Minibinder variants against a DUF5063 domain-containing protein

The binder covered a mixed surface on a DUF5063 domain-containing protein from Sphingomonadales, where strands bearing leucine, valine and methionine lay beside loops and an aspartate-rich helix. It was a 64-residue minibinder, meeting this surface with an N-terminal loop and three helices. None of these binders was made or assayed, and all structures and binding effects were computed.

Target sequence: MNKWLLPGDKAWWRNGLNWVDSRHCANRNDARNLPMAHPTTASMVSAINAYLAFLKEEPESEIQRLANLCEALDCLVVEYHPVPDIEPDTVVASPSVPYEPLAARASASFPELGLYAVVDPIQGMDQEVMLGDAIDDLADIALDLSSVLLLVENGAVNGAMWEFRFGYQTHWGAHLHQLRGYLHSVMY

Starting binder sequence: MILNKEQIRLLARIVEEADETGGEPTYRSDDGRYAAAVLNLARTVRTDPNIREQFYELLELLER

Co-folded model of the target and the binder:
Amino acid sequence: MNKWLLPGDKAWWRNGLNWVDSRHCANRNDARNLPMAHPTTASMVSAINAYLAFLKEEPESEIQRLANLCEALDCLVVEYHPVPDIEPDTVVASPSVPYEPLAARASASFPELGLYAVVDPIQGMDQEVMLGDAIDDLADIALDLSSVLLLVENGAVNGAMWEFRFGYQTHWGAHLHQLRGYLHSVMY
Amino acid sequence: MILNKEQIRLLARIVEEADETGGEPTYRSDDGRYAAAVLNLARTVRTDPNIREQFYELLELLER
């Protein structure tokens, strides 16, 4: 049954979307053989791997490639919500992943993407336009998520979940939401 | 990375200095990830005519 609690308890715009389930985004296409204790960890890892695949493989066509990228980004957001707020396993520094190879892969995979105008929605209406970089967005997201995946692979599952949540709130999530708006403008 | 007006001006200086010397763009920051992203964009502005056009269009808009 529907578990969404909204102001006024009227979710009319969501009641017809039962098929838009968060587990549908992560588990449908890529069930990996991972040593995990929780279904939400498997869903998180599946969404991460689906995104990182764009930086590892040649896609089919430009239009389908951008549409599939948007879906992968959307799945990362969907999978953020059920990840529990858990204390990290141990005091272990997050793995370091170099930026330049990821940026090079992003440029090779999405040569059509470029720069775009950005405003911060909570700054005043007289703010000056800032510059966003779609290739940097792709690389920064990939860098953070690669670190999360390395923690999972090393058995630091609680740390991986913590880094995934923290990064969404402070790092890769901001890149994702800006990039996603840009992609929408490019496509439509 | 999101660049404000002063950071866009800094990037323009990095690009112009590299164009003058014919060498690689240079930039230093305590944040190595940020520095790598700035240098990657500077290289792209130098080598991709479409990105270069977008960049200087925005810079001109900010200076009006």
């Amino acid at each position: 049954m529907n578990k969404w609690l909204l102001p006024g308890d009227k979710a009319w715009w969501r009641n017809g979307l039962n098929w838009v389930d968060s587990r549908h985004c992560a588990n449908r296409n890529d069930a990996r053989n991972l040593p995990m204790a929780h279904p939400t960890t498997a869903s998180m890892v599946s969404a991460i791997n689906a995104y990182l695949a764009f930086l590892k493989e040649e896609p089919e066509s430009e239009i389908q490639r951008l549409a599939n990228l948007c879906e992968a980004l959307d799945c990362l957001v969907v999978e953020y919500h059920p990840v529990p707020d858990i204390e990290p396993d141990t005091v272990v520094a997050s793995p370091s992943v170099p930026y330049e190879p990821l940026a090079a892969r992003a440029s090779a995979s999405f040569p059509e993407l470029g720069l775009y105008a950005v405003v911060d929605p909570i700054q005043g209406m007289d703010q000056e336009v800032m510059l966003g970089d779609a290739i940097d967005d792709l690389a920064d997201i990939a860098l953070d998520l690669s670190s999360v995946l390395l923690l999972v692979e090393n058995g630091a599952v609680n740390g991986a979940m913590w880094e995934f949540r923290f990064g969404y709130q402070t790092h890769w999530g901001a890149h994702l939401h800006q990039l996603r708006g840009y992609l929408h403008s490019v496509m439509y | 990375m999101i660049l404000n007006k002063e950071q866009i001006r800094l990037l323009a200086r990095i690009v112009e200095e590299a164009d003058e010397t014919g060498g690689e763009p240079t930039y230093r920051s305590d944040d190595g990830r940020y520095a790598a992203a700035v240098l990657n964009l500077a290289r792209t502005v130098r080598t991709d005519p479409n990105i270069r056009e977008q960049f200087y269009e925005l810079l001109e808009l900010l200076e009006r």

Each variant was built from, and compared with, the best design up to that point, called the parent sequence.

Variant 1. R33Y and N40Y changed binder helix 2, where R33 formed salt bridges with target D140 and D144, and N40 grazed target Y99 and A103. The calculation strongly disfavored the pair and gave no reliable binding mode. Lost charge pairing was a plausible cause, though either edit could have contributed.

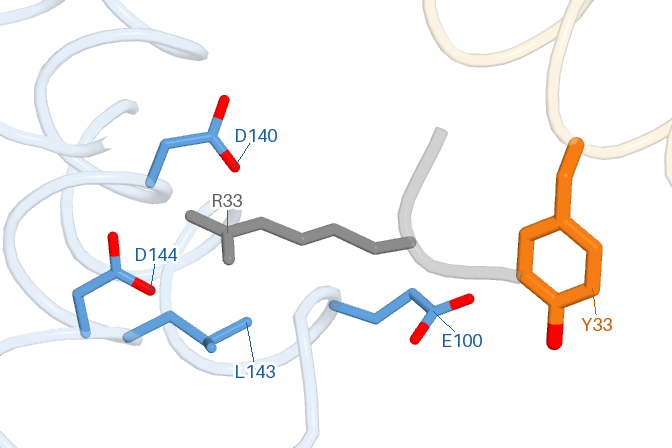
R33Y overlaid on the parent pose, with the old side chain gray, the new one orange, and target E100, D140, L143 and D144 blue. The close-ups each come from a single predicted structure, whose polar contacts are dashed; some don't hold up in repeat predictions, and the text doesn't count them.

Variant 2. Q54L replaced a helix 3 glutamine that lay against target L115 and hydrogen-bonded to its backbone. Predicted binding was greatly reduced, and the binder's placement became uncertain. Leucine cannot satisfy a backbone polar group, which probably mattered here.

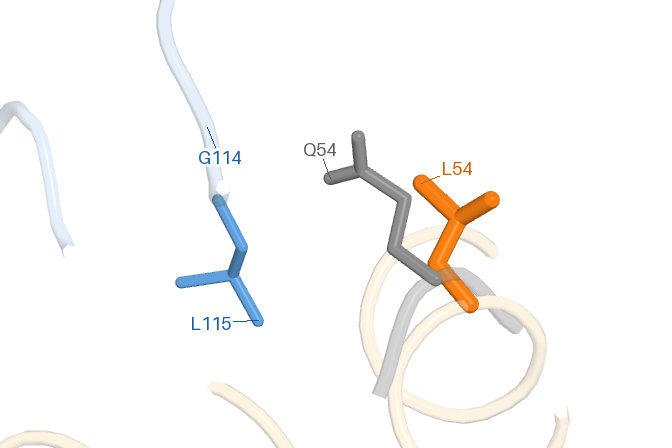
Q54L overlaid on the parent pose, with target G114 and L115.

Variant 3. L62T altered a helix 3 leucine resting on target V129. Predicted binding was essentially unchanged, and the parent sequence stayed. Threonine only brushed V129, while binder L58 picked up target A117, suggesting that the leucine's contact was minor or easily offset.

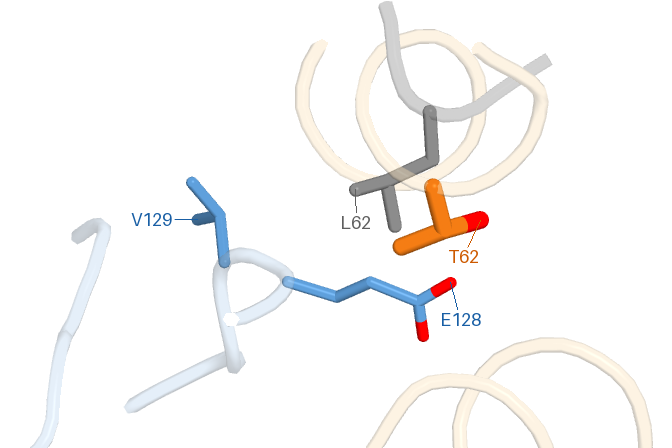
L62T beside target E128 and V129.

Variant 4. Q54F put an aromatic ring in place of the amide bonded to the target's L115 backbone. The predicted loss was large, and no dependable pose emerged. Together with Q54L, this implied that hydrophobic bulk could not replace the hydrogen bond.

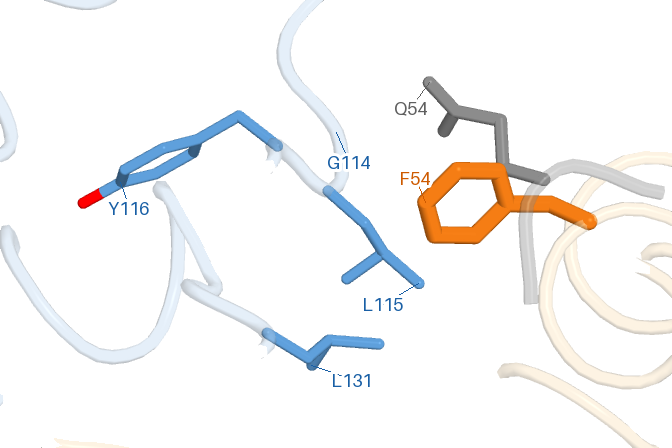
Q54F overlaid on the parent pose, with target G114, L115, Y116 and L131.

Variant 5. N50R lengthened a helix 3 residue that had no consistent contact with the target. Predicted affinity was higher, and this became the parent sequence. The arginine hydrogen-bonded to the backbone of target P111 and L113, presumably reaching loop carbonyls too distant for asparagine.

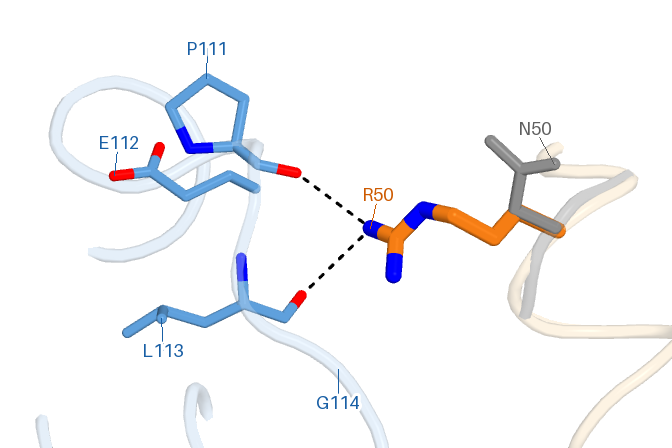
N50R with target P111, E112, L113 and G114.

Variant 6. I2Y and I8M came together; I2, in the N-terminal loop, touched target V118, M130 and Q178, while I8, in helix 1, touched target L131. Predicted binding was greatly improved, and both edits were carried forward. Y2 kept the old contacts, added target G132 and H175, and hydrogen-bonded to that histidine, while M8 stayed on L131. The ring may have filled its site more completely, but the edits were not separated.

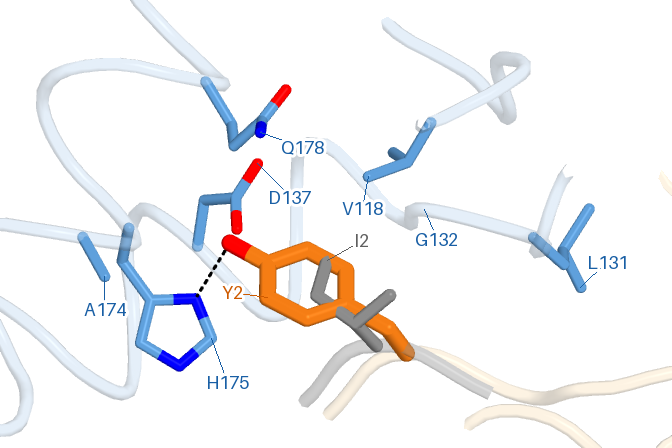
I2Y among target V118, G132, H175 and Q178.

Variant 7. A37G and R43Y edited helix 2, where A37 sat against target Y99 and R43 skimmed target E100. The variant was inferior by the score. G37 made only glancing contact with target Y99 and D136, and Y43 found no lasting partner. Glycine's poor helix propensity, weaker packing or the removal of a charge near E100 could each have been responsible.

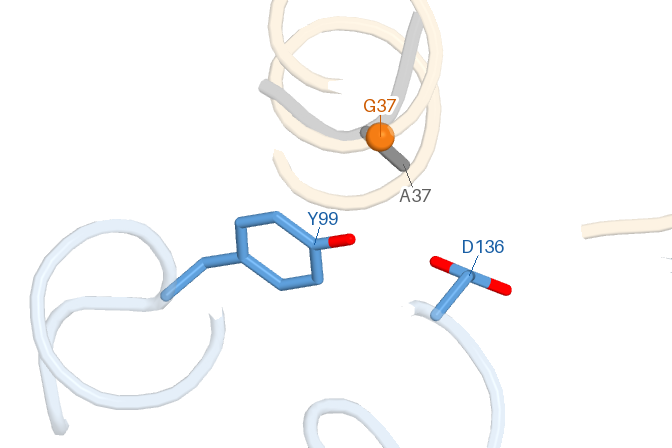
A37G near target Y99 and D136.

Variant 8. R33Y was paired with A37F. In this parent sequence, R33 contacted target L143, H171 and D144, and A37 met target Y99. Predicted affinity was much lower, with no trustworthy model of the complex. Tyrosine again removed a charge facing acidic residues, and phenylalanine may have crowded Y99.

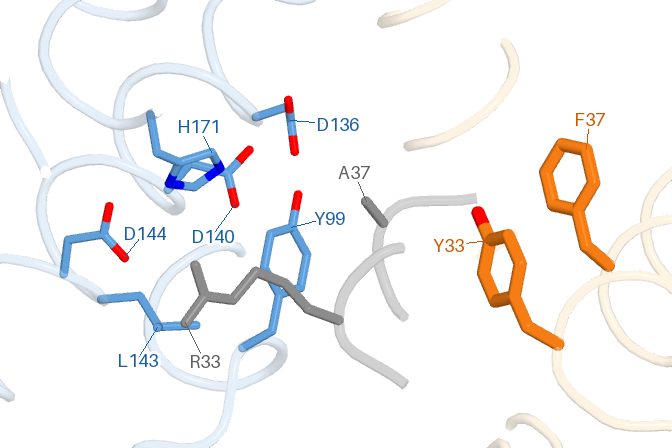
R33Y and A37F overlaid on the parent pose, with target Y99, D140, L143, D144 and H171.

Variant 9. M8G and N40K replaced residues lying against target L131 and Y99, respectively. A large predicted loss followed. K40 reached target A103 and hydrogen-bonded to S107, but G8 lost touch with the target, and helix 3 contacts rearranged. Removing the side chain over L131, and perhaps loosening helix 1, may have outweighed anything the lysine offered.

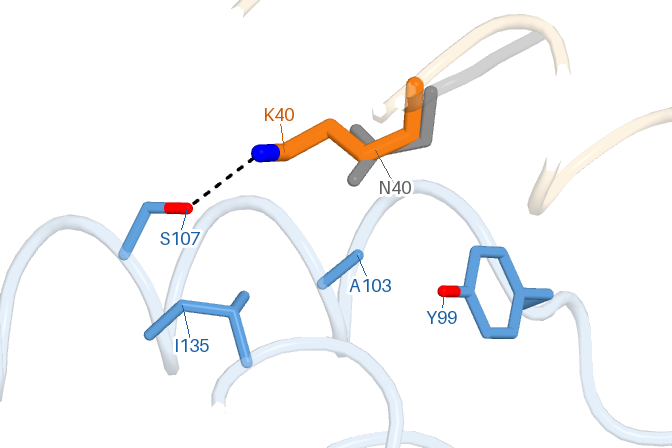
N40K among target Y99, A103, S107 and I135.

Variant 10. N40L and F55L changed the asparagine beside target Y99 and a helix 3 phenylalanine covering target L131. This variant was far inferior by the score and could not be placed reliably. Leucine may have covered L131 less well than the ring, although an effect of N40L could not be excluded.

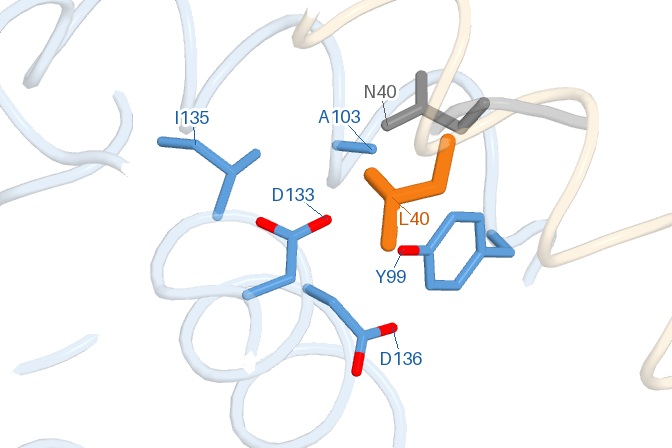
N40L overlaid on the parent pose, with target Y99, A103, D133, I135 and D136.

Variant 11. A36K and R50E altered a helix 2 alanine against target Y99 and the arginine bonded to target P111 and L113. Predicted binding was sharply reduced. K36 lay along target Y99 and E100, whereas E50 made no persistent contact. A carboxylate cannot donate hydrogen bonds to backbone carbonyls, which likely explained part of the loss.

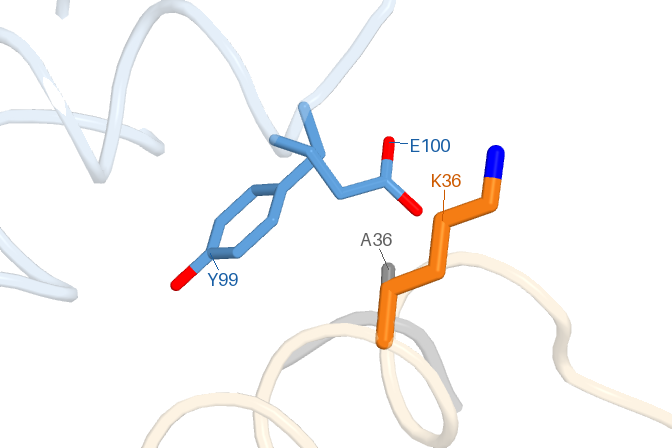
A36K beside target Y99 and E100.

Variant 12. K5N and F55Y replaced a helix 1 lysine, salt-bridged to target E128, and the phenylalanine on target L131. The pair was heavily disfavored by the calculation, leaving the binding mode unresolved. The missing charge, a hydroxyl forced into nonpolar surroundings, or both might have accounted for this.

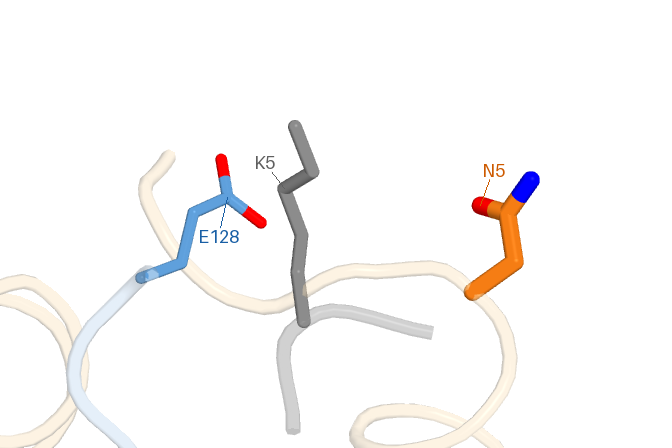
K5N overlaid on the parent pose, with target E128.

Variant 13. R50V and L62W changed the arginine holding the target's P111 loop and a leucine that by then leaned on target E128. Predicted affinity was far lower. W62 spread over target V129 and M130, but V50 did not engage the loop, and binder K5 lost its salt bridge to E128. The added nonpolar contact apparently could not repay the lost polar ones.

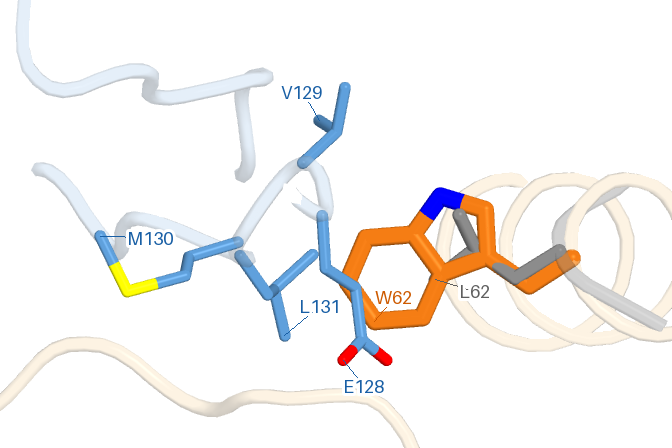
L62W with target E128, V129, M130 and L131.

Variant 14. Y2F removed the hydroxyl that hydrogen-bonded to target H175. Predicted binding hardly moved, and tyrosine was retained. F2 kept the same packing partners, while binder M1 and R33 gained polar contacts with target D140. The hydroxyl therefore seemed dispensable as long as the ring remained.

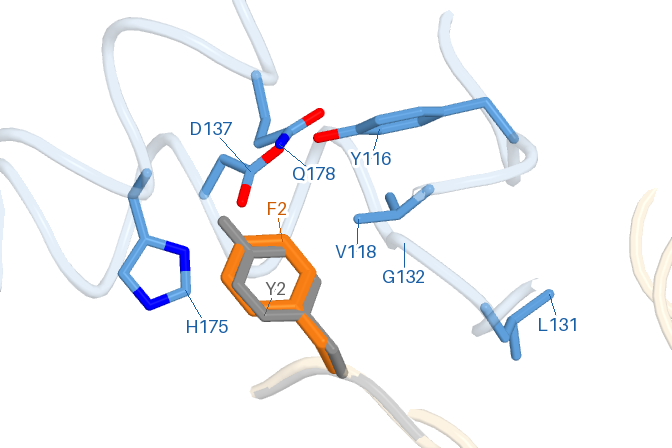
Y2F among target V118, G132, H175 and Q178.

Variant 15. T44R and L62A replaced a helix 2 threonine with no regular target partner and the leucine against target E128. The calculation favored this variant, which became the parent sequence. R44 formed a salt bridge with target D133 and lay against I135. A62 scarcely reached target V129, and binder L58 settled onto target L115, Y116 and A117. The new charge pair was an attractive explanation, but trimming position 62 may also have helped seat helix 3.

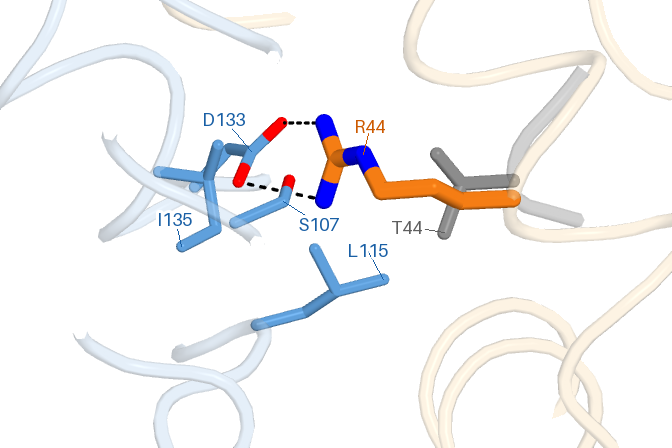
T44R with target S107, L115, D133 and I135.

Variant 16. L41M exchanged a helix 2 leucine that rested on target L115. Predicted binding was reduced. Methionine lay against target D133 and D136 instead; despite some new contacts elsewhere, binder R50 lost its bond to target L113 and binder Q54 its packing against L115. The branched leucine probably fitted this nonpolar spot better and steadied its neighbors.

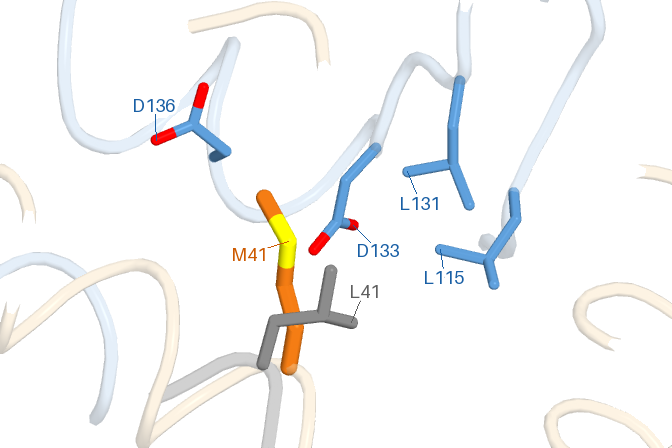
L41M among target L115, L131, D133 and D136.

Variant 17. L3M and R44F changed the loop residue paired backbone to backbone with target L131 and the arginine on target D133 and I135. The result was a large predicted loss. M3 preserved the L131 contacts, but F44 merely grazed target S107, the binder shifted, and its Y2 left target H175. Loss of the salt bridge seemed the likelier cause, though it was not isolated.

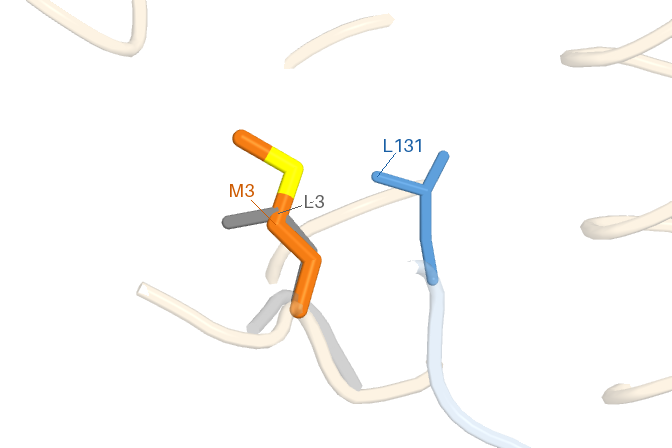
L3M beside target L131.

Variant 18. L41K and R44Y replaced the leucine on target L115 and the arginine paired with target D133. The calculation strongly disfavored them. K41 took over the D133 salt bridge but left L115, Y44 touched target I135 and bonded to the L113 backbone, and Y2 lost its bond to target H175. Supplying the charge from position 41 apparently could not substitute for the earlier arrangement.

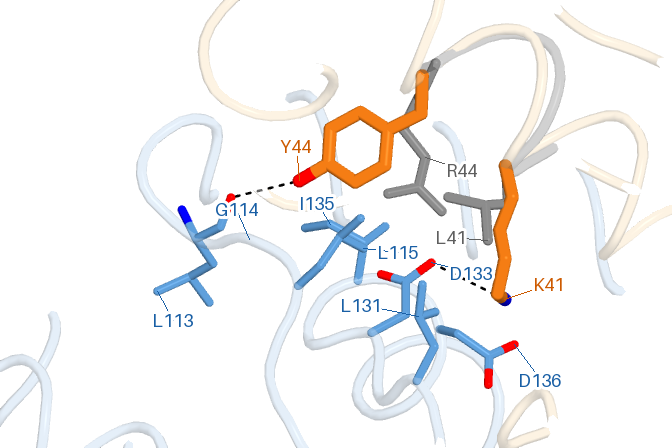
L41K and R44Y with target L113, L115, L131, D133 and I135.

The best design overall was variant 15, which carried I2Y, I8M, T44R, N50R and L62A. Its predicted affinity was much higher than that of the start, and its interface was modelled with confidence.

Final binder sequence: MYLNKEQMRLLARIVEEADETGGEPTYRSDDGRYAAAVLNLARRVRTDPRIREQFYELLELAER

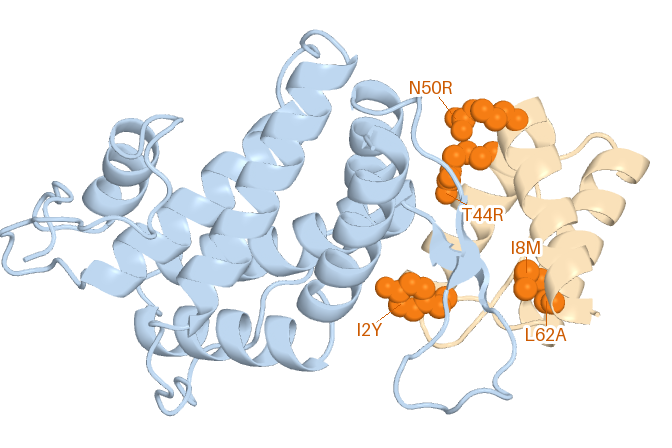
The final complex, with the target pale blue, the binder pale orange, and side chains that differ from the start as orange spheres.

The predictions favored a binder with a nonpolar center over the target's strands. Binder L3, M8, F55 and L58 covered target L131, with L3 also pairing with its backbone, while binder L41, I51 and L58 covered target L115. At position 2, either tyrosine or phenylalanine suited the site between target V118 and H175.

Around that center, the predictions favored polar side chains matched to their partners: glutamine at 54 for the target's L115 backbone and arginine at 50 for its P111 to L113 loop. Paired edits gave less direct support for positive charges at binder positions 44, 33 and 5, facing target D133, the D140 and D144 pair, and E128, and for alanines at 36 and 37 against target Y99. Position 62 tolerated a small residue. The changes to avoid, by these predictions, were hydrophobic replacements for Q54, methionine at 41, and combinations that stripped the interface of its basic residues, altered F55 or put glycine into a contacting helix.